User: The target is a bacterial Nudix hydrolase domain-containing protein.

Target sequence: MAEQADGRRFGAYGMVLAPEGIVFIEKPGKGRGLEFPGGHGEPEDDSLEECFERELNEETGVHVAPENMRLIDKPRVLPTHTSGIFLAQIARLPKTLKKQNEDEAGRVTEIVHVLTLKKVRSMRSRIFPPHLRYLDMALKMLDLSKFEKN

Starting binder: MSELVEEAEDVFMYFFDSQEDYRRFESFFDGVEMTVDGVERALRRWAREFSRGDPEKRREMEQLIDEFIGQLR

The predicted pose of the binder on its target:
């Protein structure tokens, strides 16, 4: 796990929701299944938001500014570790959306999946369970906002 | 699932490389008393197994357990 200069570690992931669907990452050779984009902090990241912004763009080509992110639940803040999972609703996926990433040897390291809600429901068992829990929480948050419009 | 176990999952999921790792992590809480002490014992047993053969990883995990449990007291 990468550390900040002061020994701290960040972990940031996020659910990107667009009209086209929800963005997931698959890492071939890892048995986690489908997961939210994200990862560990780098020395230049000053916050969870900046960590997620960088990881999301590197993995998918999607850019979301920190002010357009919303924590799904409270972050986990410990003396040497801070982590959180965001919701980012966007108007549309970019034309530059990546399909996959490769390492220097040309091996695929990440595959980008965009799943409609219908597809997500049929594939729940393939989603990394902690991220599936956060997905369900995020959908509940969105339902509550529809309720409040009356 | 206990709120304590869910909080632990949020902290430690970064060590998981597979769904099997997740299931194994969860299995250490089977039959465990849902108190800070019970959760701590389960976490330390899990960390010992998960970091077997890797003293640096063990030290990192035990430090994180100390921090997590310390905030609960």
């Amino acid at each position: 796990m990468a550390e900040q200069a002061d020994g701290r570690r960040f972990g940031a992931y996020g659910m990107v929701l667009a009209p086209e669907g929800i963005v997931f990452i698959e890492k071939p050779g890892k048995g986690r299944g489908l997961e939210f984009p994200g990862g560990h902090g780098e020395p230049e990241d000053d916050s969870l938001e900046e960590c997620f912004e960088r990881e999301l763009n590197e993995e998918t080509g999607v850019h979301v500014a920190p002010e357009n992110m919303r924590l799904i639940d409270k972050p986990r803040v410990l003396p040497t570790h801070t982590s959180g999972i965001f919701l980012a609703q966007i108007a549309r996926l970019p034309k530059t959306l990546k399909k996959q990433n490769e390492d220097e040897a040309g091996r695929v390291t990440e595959i980008v999946h965009v799943l409609t809600l219908k597809k997500v429901r049929s594939m729940r068992s393939r989603i990394f369970p902690p991220h599936l829990r956060y997905l369900d929480m995020a959908l509940k948050m969105l339902d509550l906002s529809k309720f409040e419009k009356n | 699932m206990s709120e304590l176990v869910e909080e632990a999952e949020d902290v430690f999921m970064y060590f998981f490389d597979s769904q099997e790792d997740y299931r194994r992590f969860e299995s250490f809480f089977d039959g465990v008393e849902m108190t800070v002490d019970g959760v701590e014992r389960a976490l330390r047993r899990w960390a010992r197994e998960f970091s077997r053969g890797d003293p640096e990883k063990r030290r990192e995990m035990e430090q994180l357990i100390d921090e997590f449990i310390g905030q609960l007291r």

Expert: All structures and binding effects here are computed, so however plausible, they remain unmeasured predictions.

User: What does M13Q+F68L do to the binder?

Expert: It is expected to enhance affinity, and becomes the reference. Q13 keeps methionine's packing against target F128 and P130, while its amide adds hydrogen bonds to H131 and Y134. Position 68 only grazes target L78 either way. The new bonds are a plausible cause, though neither edit is tested alone.

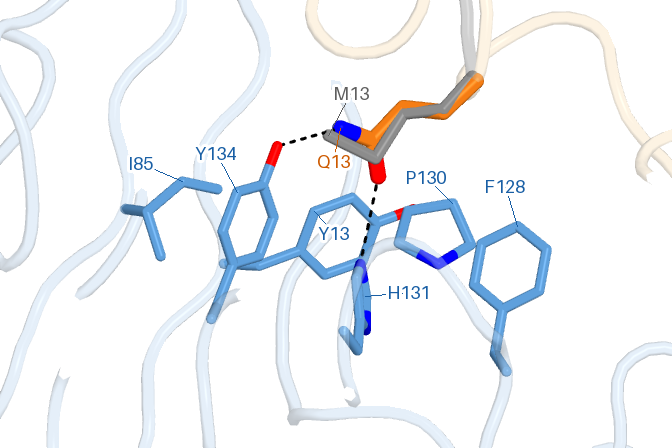
M13Q near target F128, P130, H131 and Y134, with the old side chain gray, the new orange and target residues blue. Dashes in these pictures mark polar contacts in a single prediction; the text goes by what most predictions agree on, which may be fewer bonds.

User: What about E7Y+E67T?

Expert: Expect sharply reduced affinity. Y7 trades a salt bridge with target R76 for packing on R76 and L78. The shorter T67 still touches target L78 and P79 but loses glutamate's hydrogen bonds to T80. Either polar loss could contribute.

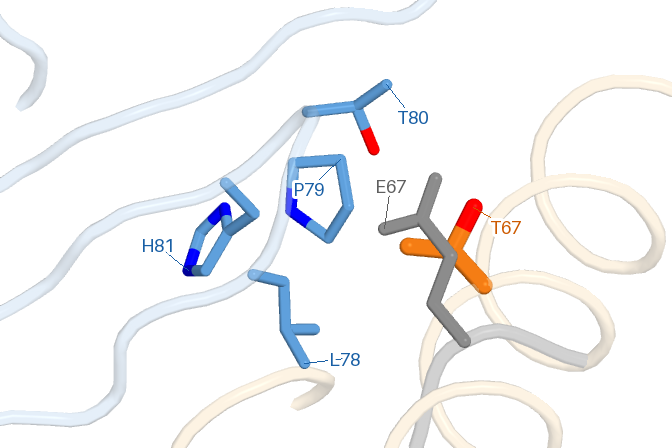
E67T beside target L78, P79, T80 and H81.

User: And F15E+E67W?

Expert: This variant is predicted to reduce affinity greatly, and its placement on the target is too uncertain to read contacts. F15 has no stable target contact in the reference, so a charge there might disturb the binder's own fold. Tryptophan also lacks E67's carboxylate for bonding to target T80.

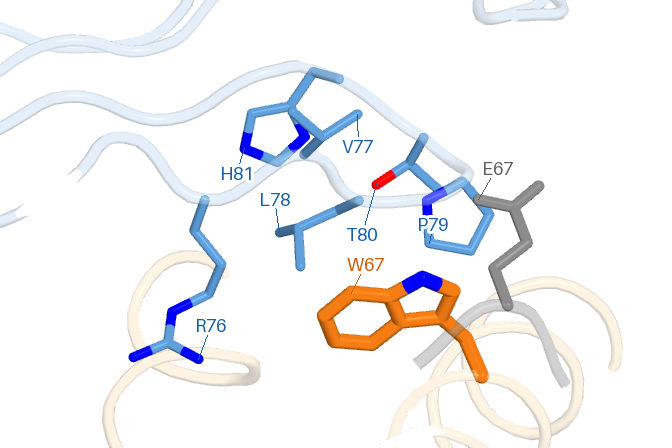
E67W with target residues R76 through H81.

User: How does Y14M+Y22L fare?

Expert: Reduced affinity is expected. M14 keeps target H40 and H81 but gives up tyrosine's packing on G11, Y13 and S83 and its hydrogen bond to the G11 backbone. L22 touches target P129 but no longer P130. The aromatic rings seem to cover these surfaces more fully.

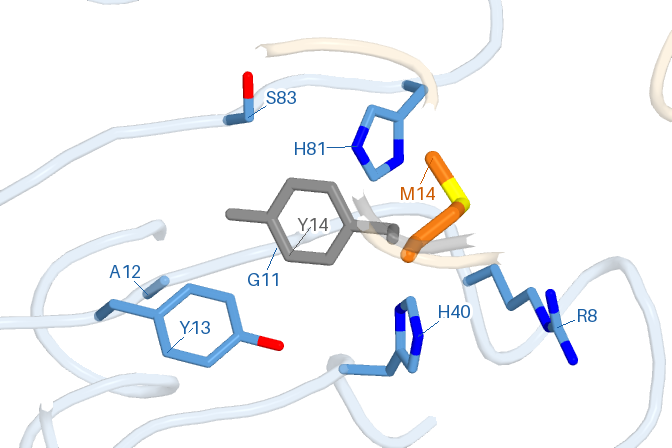
Y14M near target G11, Y13, H40, H81 and S83.

User: What happens with Q71K?

Expert: It is expected to reduce affinity. Like glutamine, lysine in helix 4 hydrogen-bonds to the target V77 backbone and rests against L78, so the contacts do not explain the drop.

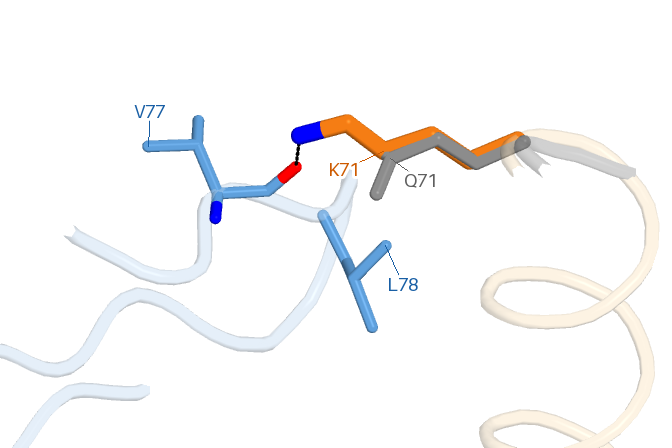
Q71K beside target V77 and L78.

User: And Y14F+E67L?

Expert: Predicted affinity is strongly reduced. F14 still meets target Y13, H40 and H81, but without the hydroxyl it loses the G11 backbone bond. L67 retains only target P79, with no bonds to T80. Both edits remove hydrogen-bonding groups, and their effects cannot be separated.

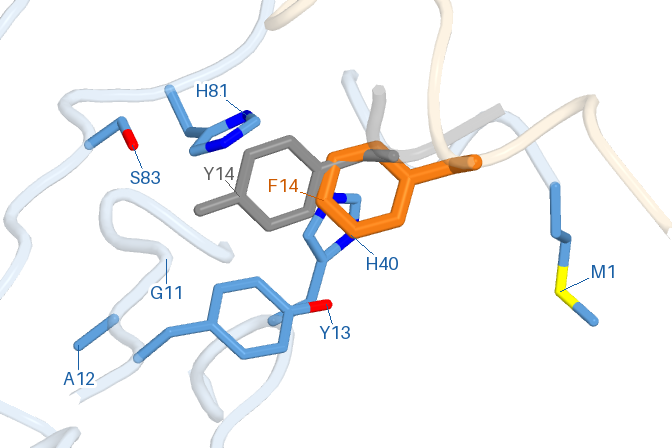
Y14F among target G11, Y13, H40, H81 and S83.

User: What does E67Y do?

Expert: This single edit is expected to reduce affinity greatly. Tyrosine packs against target L78 and P79 but forfeits the hydrogen bonds to T80's side chain and backbone. A carboxylate can accept from both, which probably explains why packing is a poor replacement at this loop.

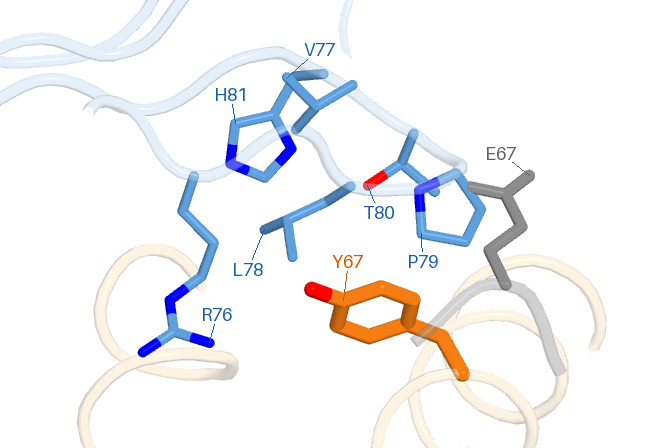
E67Y beside target L78, P79 and T80.

User: How about E7Q+F16M?

Expert: The pair is expected to enhance affinity, making it the new reference. Q7 packs on target R76 in place of the salt bridge, while M16, in the loop after helix 1, preserves the backbone bond to target R32 and packing on F128. Elsewhere, binder Q13 gains contact with target Y13, and binder E6 and Q19 gain hydrogen bonds to R133 and R126, respectively. A subtly better fit may be responsible, but neither edit can take the credit alone.

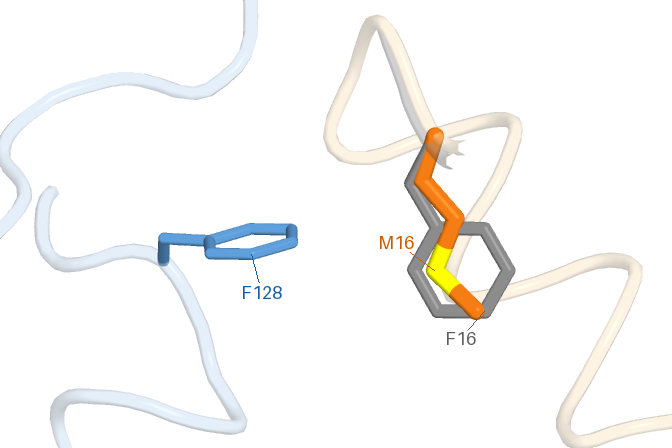
F16M next to target F128.

User: What about G70A?

Expert: Enhanced affinity is expected, and the reference now carries A70. Neither residue makes a lasting target contact, although binder V11 gains packing on target H81. Alanine favors helices more than glycine does, so it may steady helix 4, which presents binder E67 to the target.

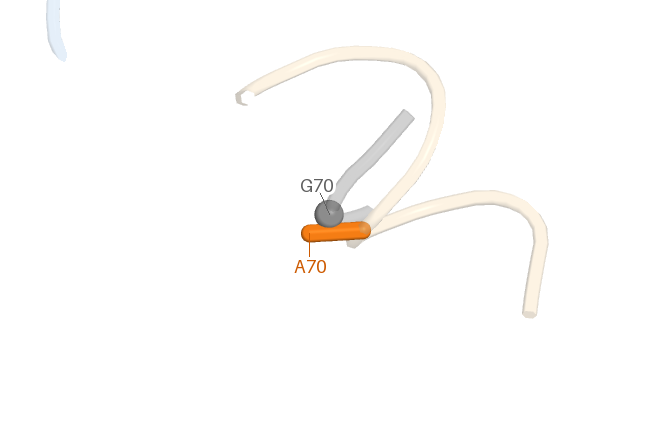
G70A, with no target residue close enough to draw.

User: And Q19M?

Expert: It should reduce affinity substantially, according to the prediction. At the start of helix 2, Q19 hydrogen-bonds to the backbones of target R32 and R126. Methionine keeps the main-chain bond to G31 and adds packing on F128, but cannot replace the amide's bonds, the likely source of the loss.

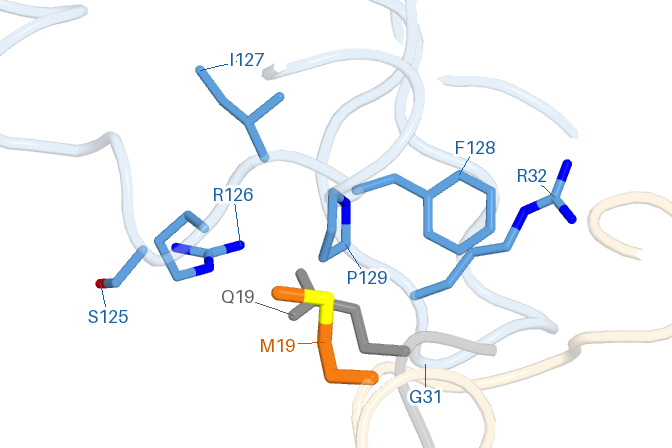
Q19M near target G31, R32, R126, F128 and P129.

User: What comes of Y14Q+Q19L?

Expert: A large reduction in affinity is expected, with no reliable bound arrangement emerging. In this reference, Y14 packs among target M1, G11, Y13, H40, H81 and S83 and bonds to the A12 backbone. Removing both that ring and the Q19 amide plausibly weakens separate anchors at once.

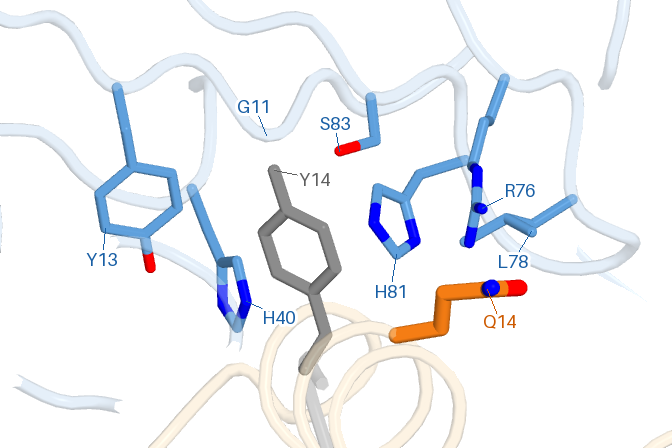
Y14Q near target G11, Y13, H40, H81 and S83.

User: How does Y14T compare?

Expert: It is predicted to reduce affinity severely. Threonine touches target Y13 and hydrogen-bonds to R8, but loses the rest of tyrosine's contacts, including both histidines and the A12 backbone. A hydroxyl apparently does not suffice without a large ring to fill the site.

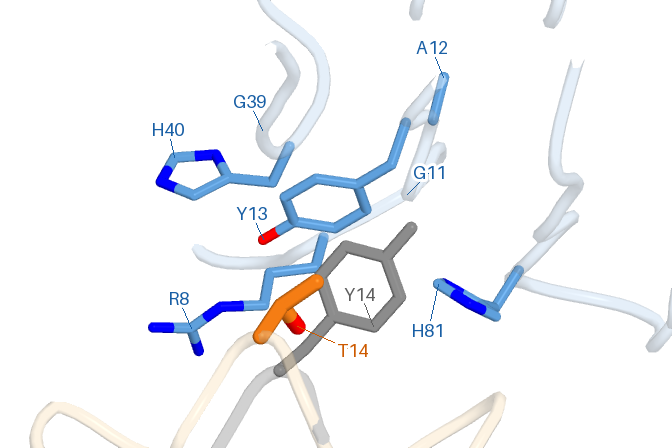
Y14T near target R8, A12, Y13, H40 and H81.

User: And Q71S?

Expert: Affinity is expected to stay about the same, so the reference keeps Q71. Serine loses the bond to the target V77 backbone and only brushes L78, suggesting that these contacts contribute little.

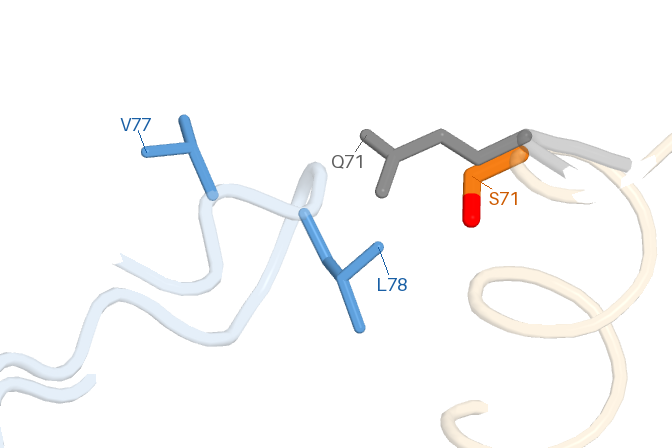
Q71S beside target V77 and L78.

User: What does E6G+D10Y do?

Expert: The prediction is greatly reduced affinity. G6 loses contact with target R133 and may loosen helix 1. Y10 hydrogen-bonds to target D73, whose charge sits close to the original aspartate, but sacrifices salt bridges to R76 and R133 and a hydrogen bond to Y134. An acid probably suits this spot between arginines, though the glycine confounds the comparison.

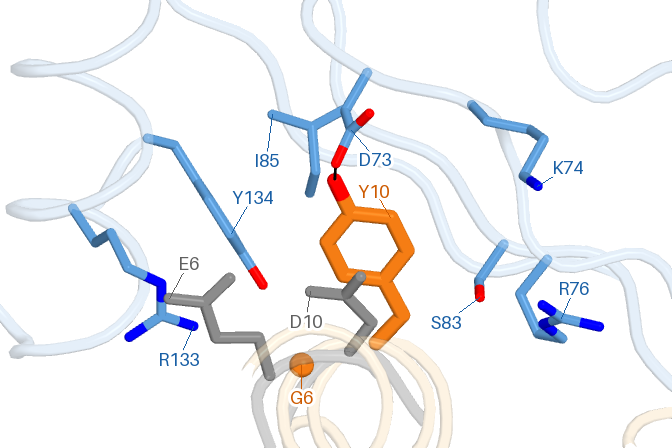
D10Y and E6G near target D73, R76, R133 and Y134.

User: What about Q13H+M16N?

Expert: These edits are expected to reduce affinity sharply, and the modelled complex is too uncertain to describe. Histidine may not reproduce Q13's bonds to target H131 and Y134, and polar asparagine may suit target F128 less well than methionine does.

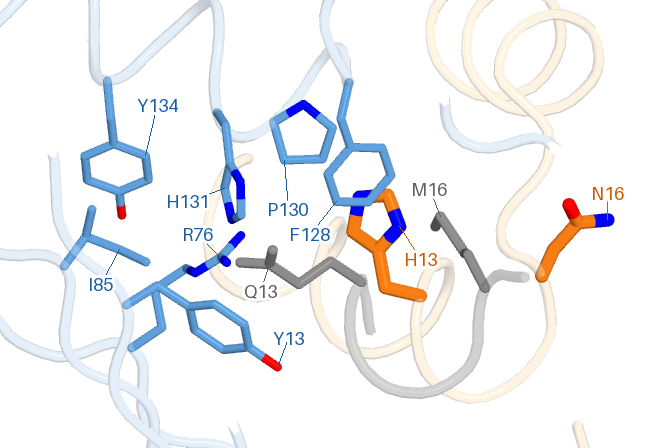
Q13H and M16N near target F128, P130, H131 and Y134.

User: And Q7M+E67K?

Expert: Expect much reduced affinity, with the binder shifting on the target. Q7 packs on and hydrogen-bonds to target R76 in the current reference, whereas M7 leans on L78. K67 touches only target P79. Its amine cannot accept hydrogen bonds from T80, consistent with the other replacements of E67.

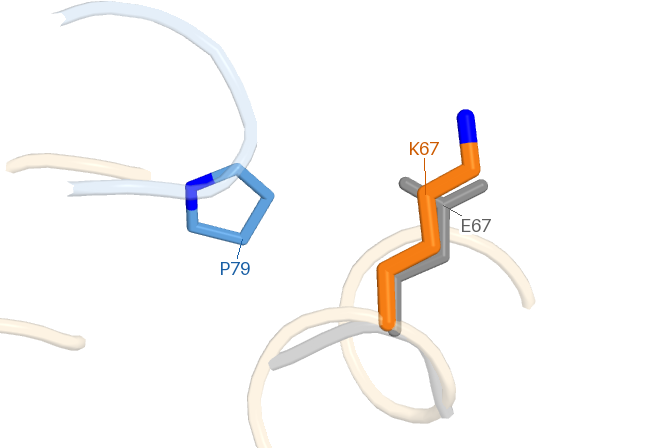
E67K beside target P79, with the old binder laid onto the new pose.

User: How does S18L+Q19A fare?

Expert: Strongly reduced affinity is predicted, without a trustworthy binding position. S18 lies against target G31, where leucine might crowd the loop. Alanine has no amide to bond with target R32 and R126, although its share of the loss is unclear.

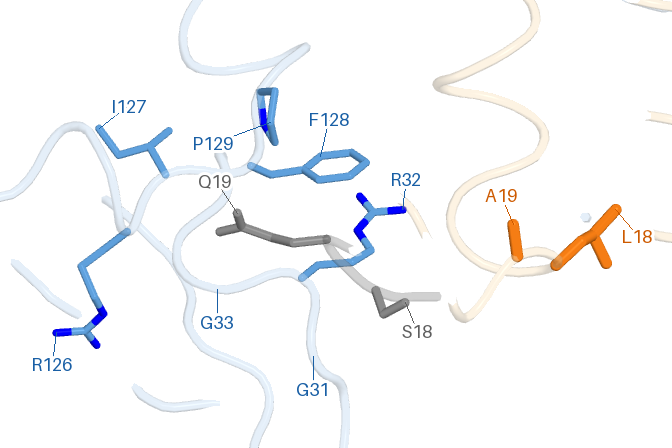
Q19A and S18L near target G31, R32 and R126, with the variant laid onto the earlier design's pose.

User: What happens with Q13D+Y14M?

Expert: This variant is expected to reduce affinity greatly, and the binder moves. The shorter D13 merely skims target Y13 and R32, losing the bonds to H131 and Y134. M14 keeps target H40 and H81 and makes a backbone bond to R8, but loses tyrosine's wider contacts. Weakening neighboring anchors may explain the shift.

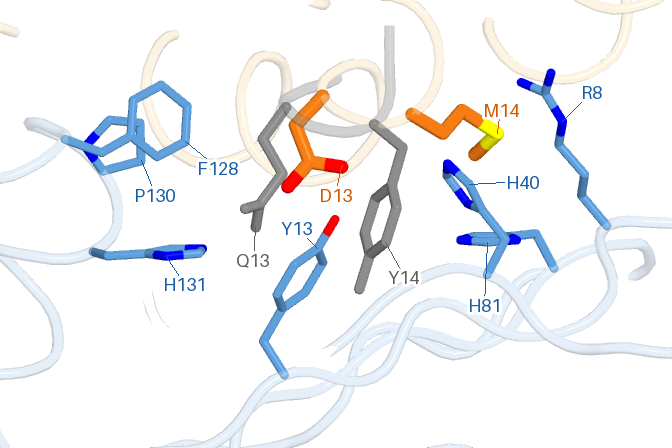
Y14M and Q13D near target R8, Y13, H40, H81 and H131.

User: Which design is best overall?

Expert: The reference carrying E7Q+M13Q+F16M+F68L+G70A is expected to enhance affinity greatly over the start, and its interface is predicted with confidence.

Final binder: MSELVEQAEDVFQYFMDSQEDYRRFESFFDGVEMTVDGVERALRRWAREFSRGDPEKRREMEQLIDELIAQLR

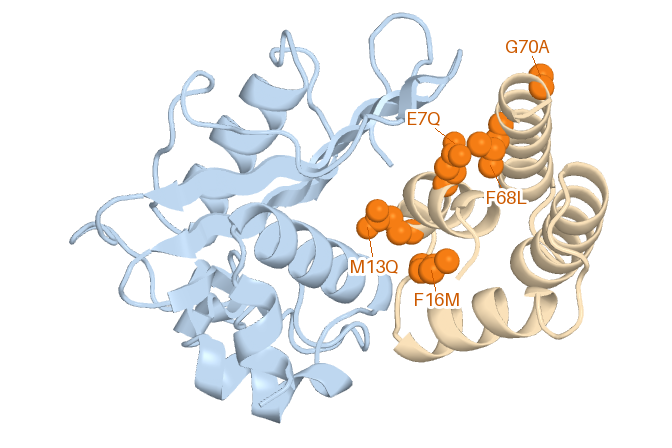
The final complex, with the target pale blue, the binder pale orange and changed side chains as orange spheres.

User: What does this target want from a binder?

Expert: The predictions favor side chains that combine packing with well-placed hydrogen bonds. Single edits support three binder anchors: tyrosine at 14 against target Y13, H40 and H81, glutamine at 19 reaching the R32 and R126 backbones, and glutamate at 67 bonding to T80.

Paired edits give less direct support for glutamine at 13 facing target H131 and Y134, an acid at 10 between R76 and R133, glutamine at 7 beside R76, and methionine at 16 against F128. Away from the interface, alanine is favored over glycine at binder position 70, while 71 tolerates serine but fares worse with lysine.

The predictions argue against shrinking Y14 or trading the polar groups of Q19 and E67 for hydrophobic bulk.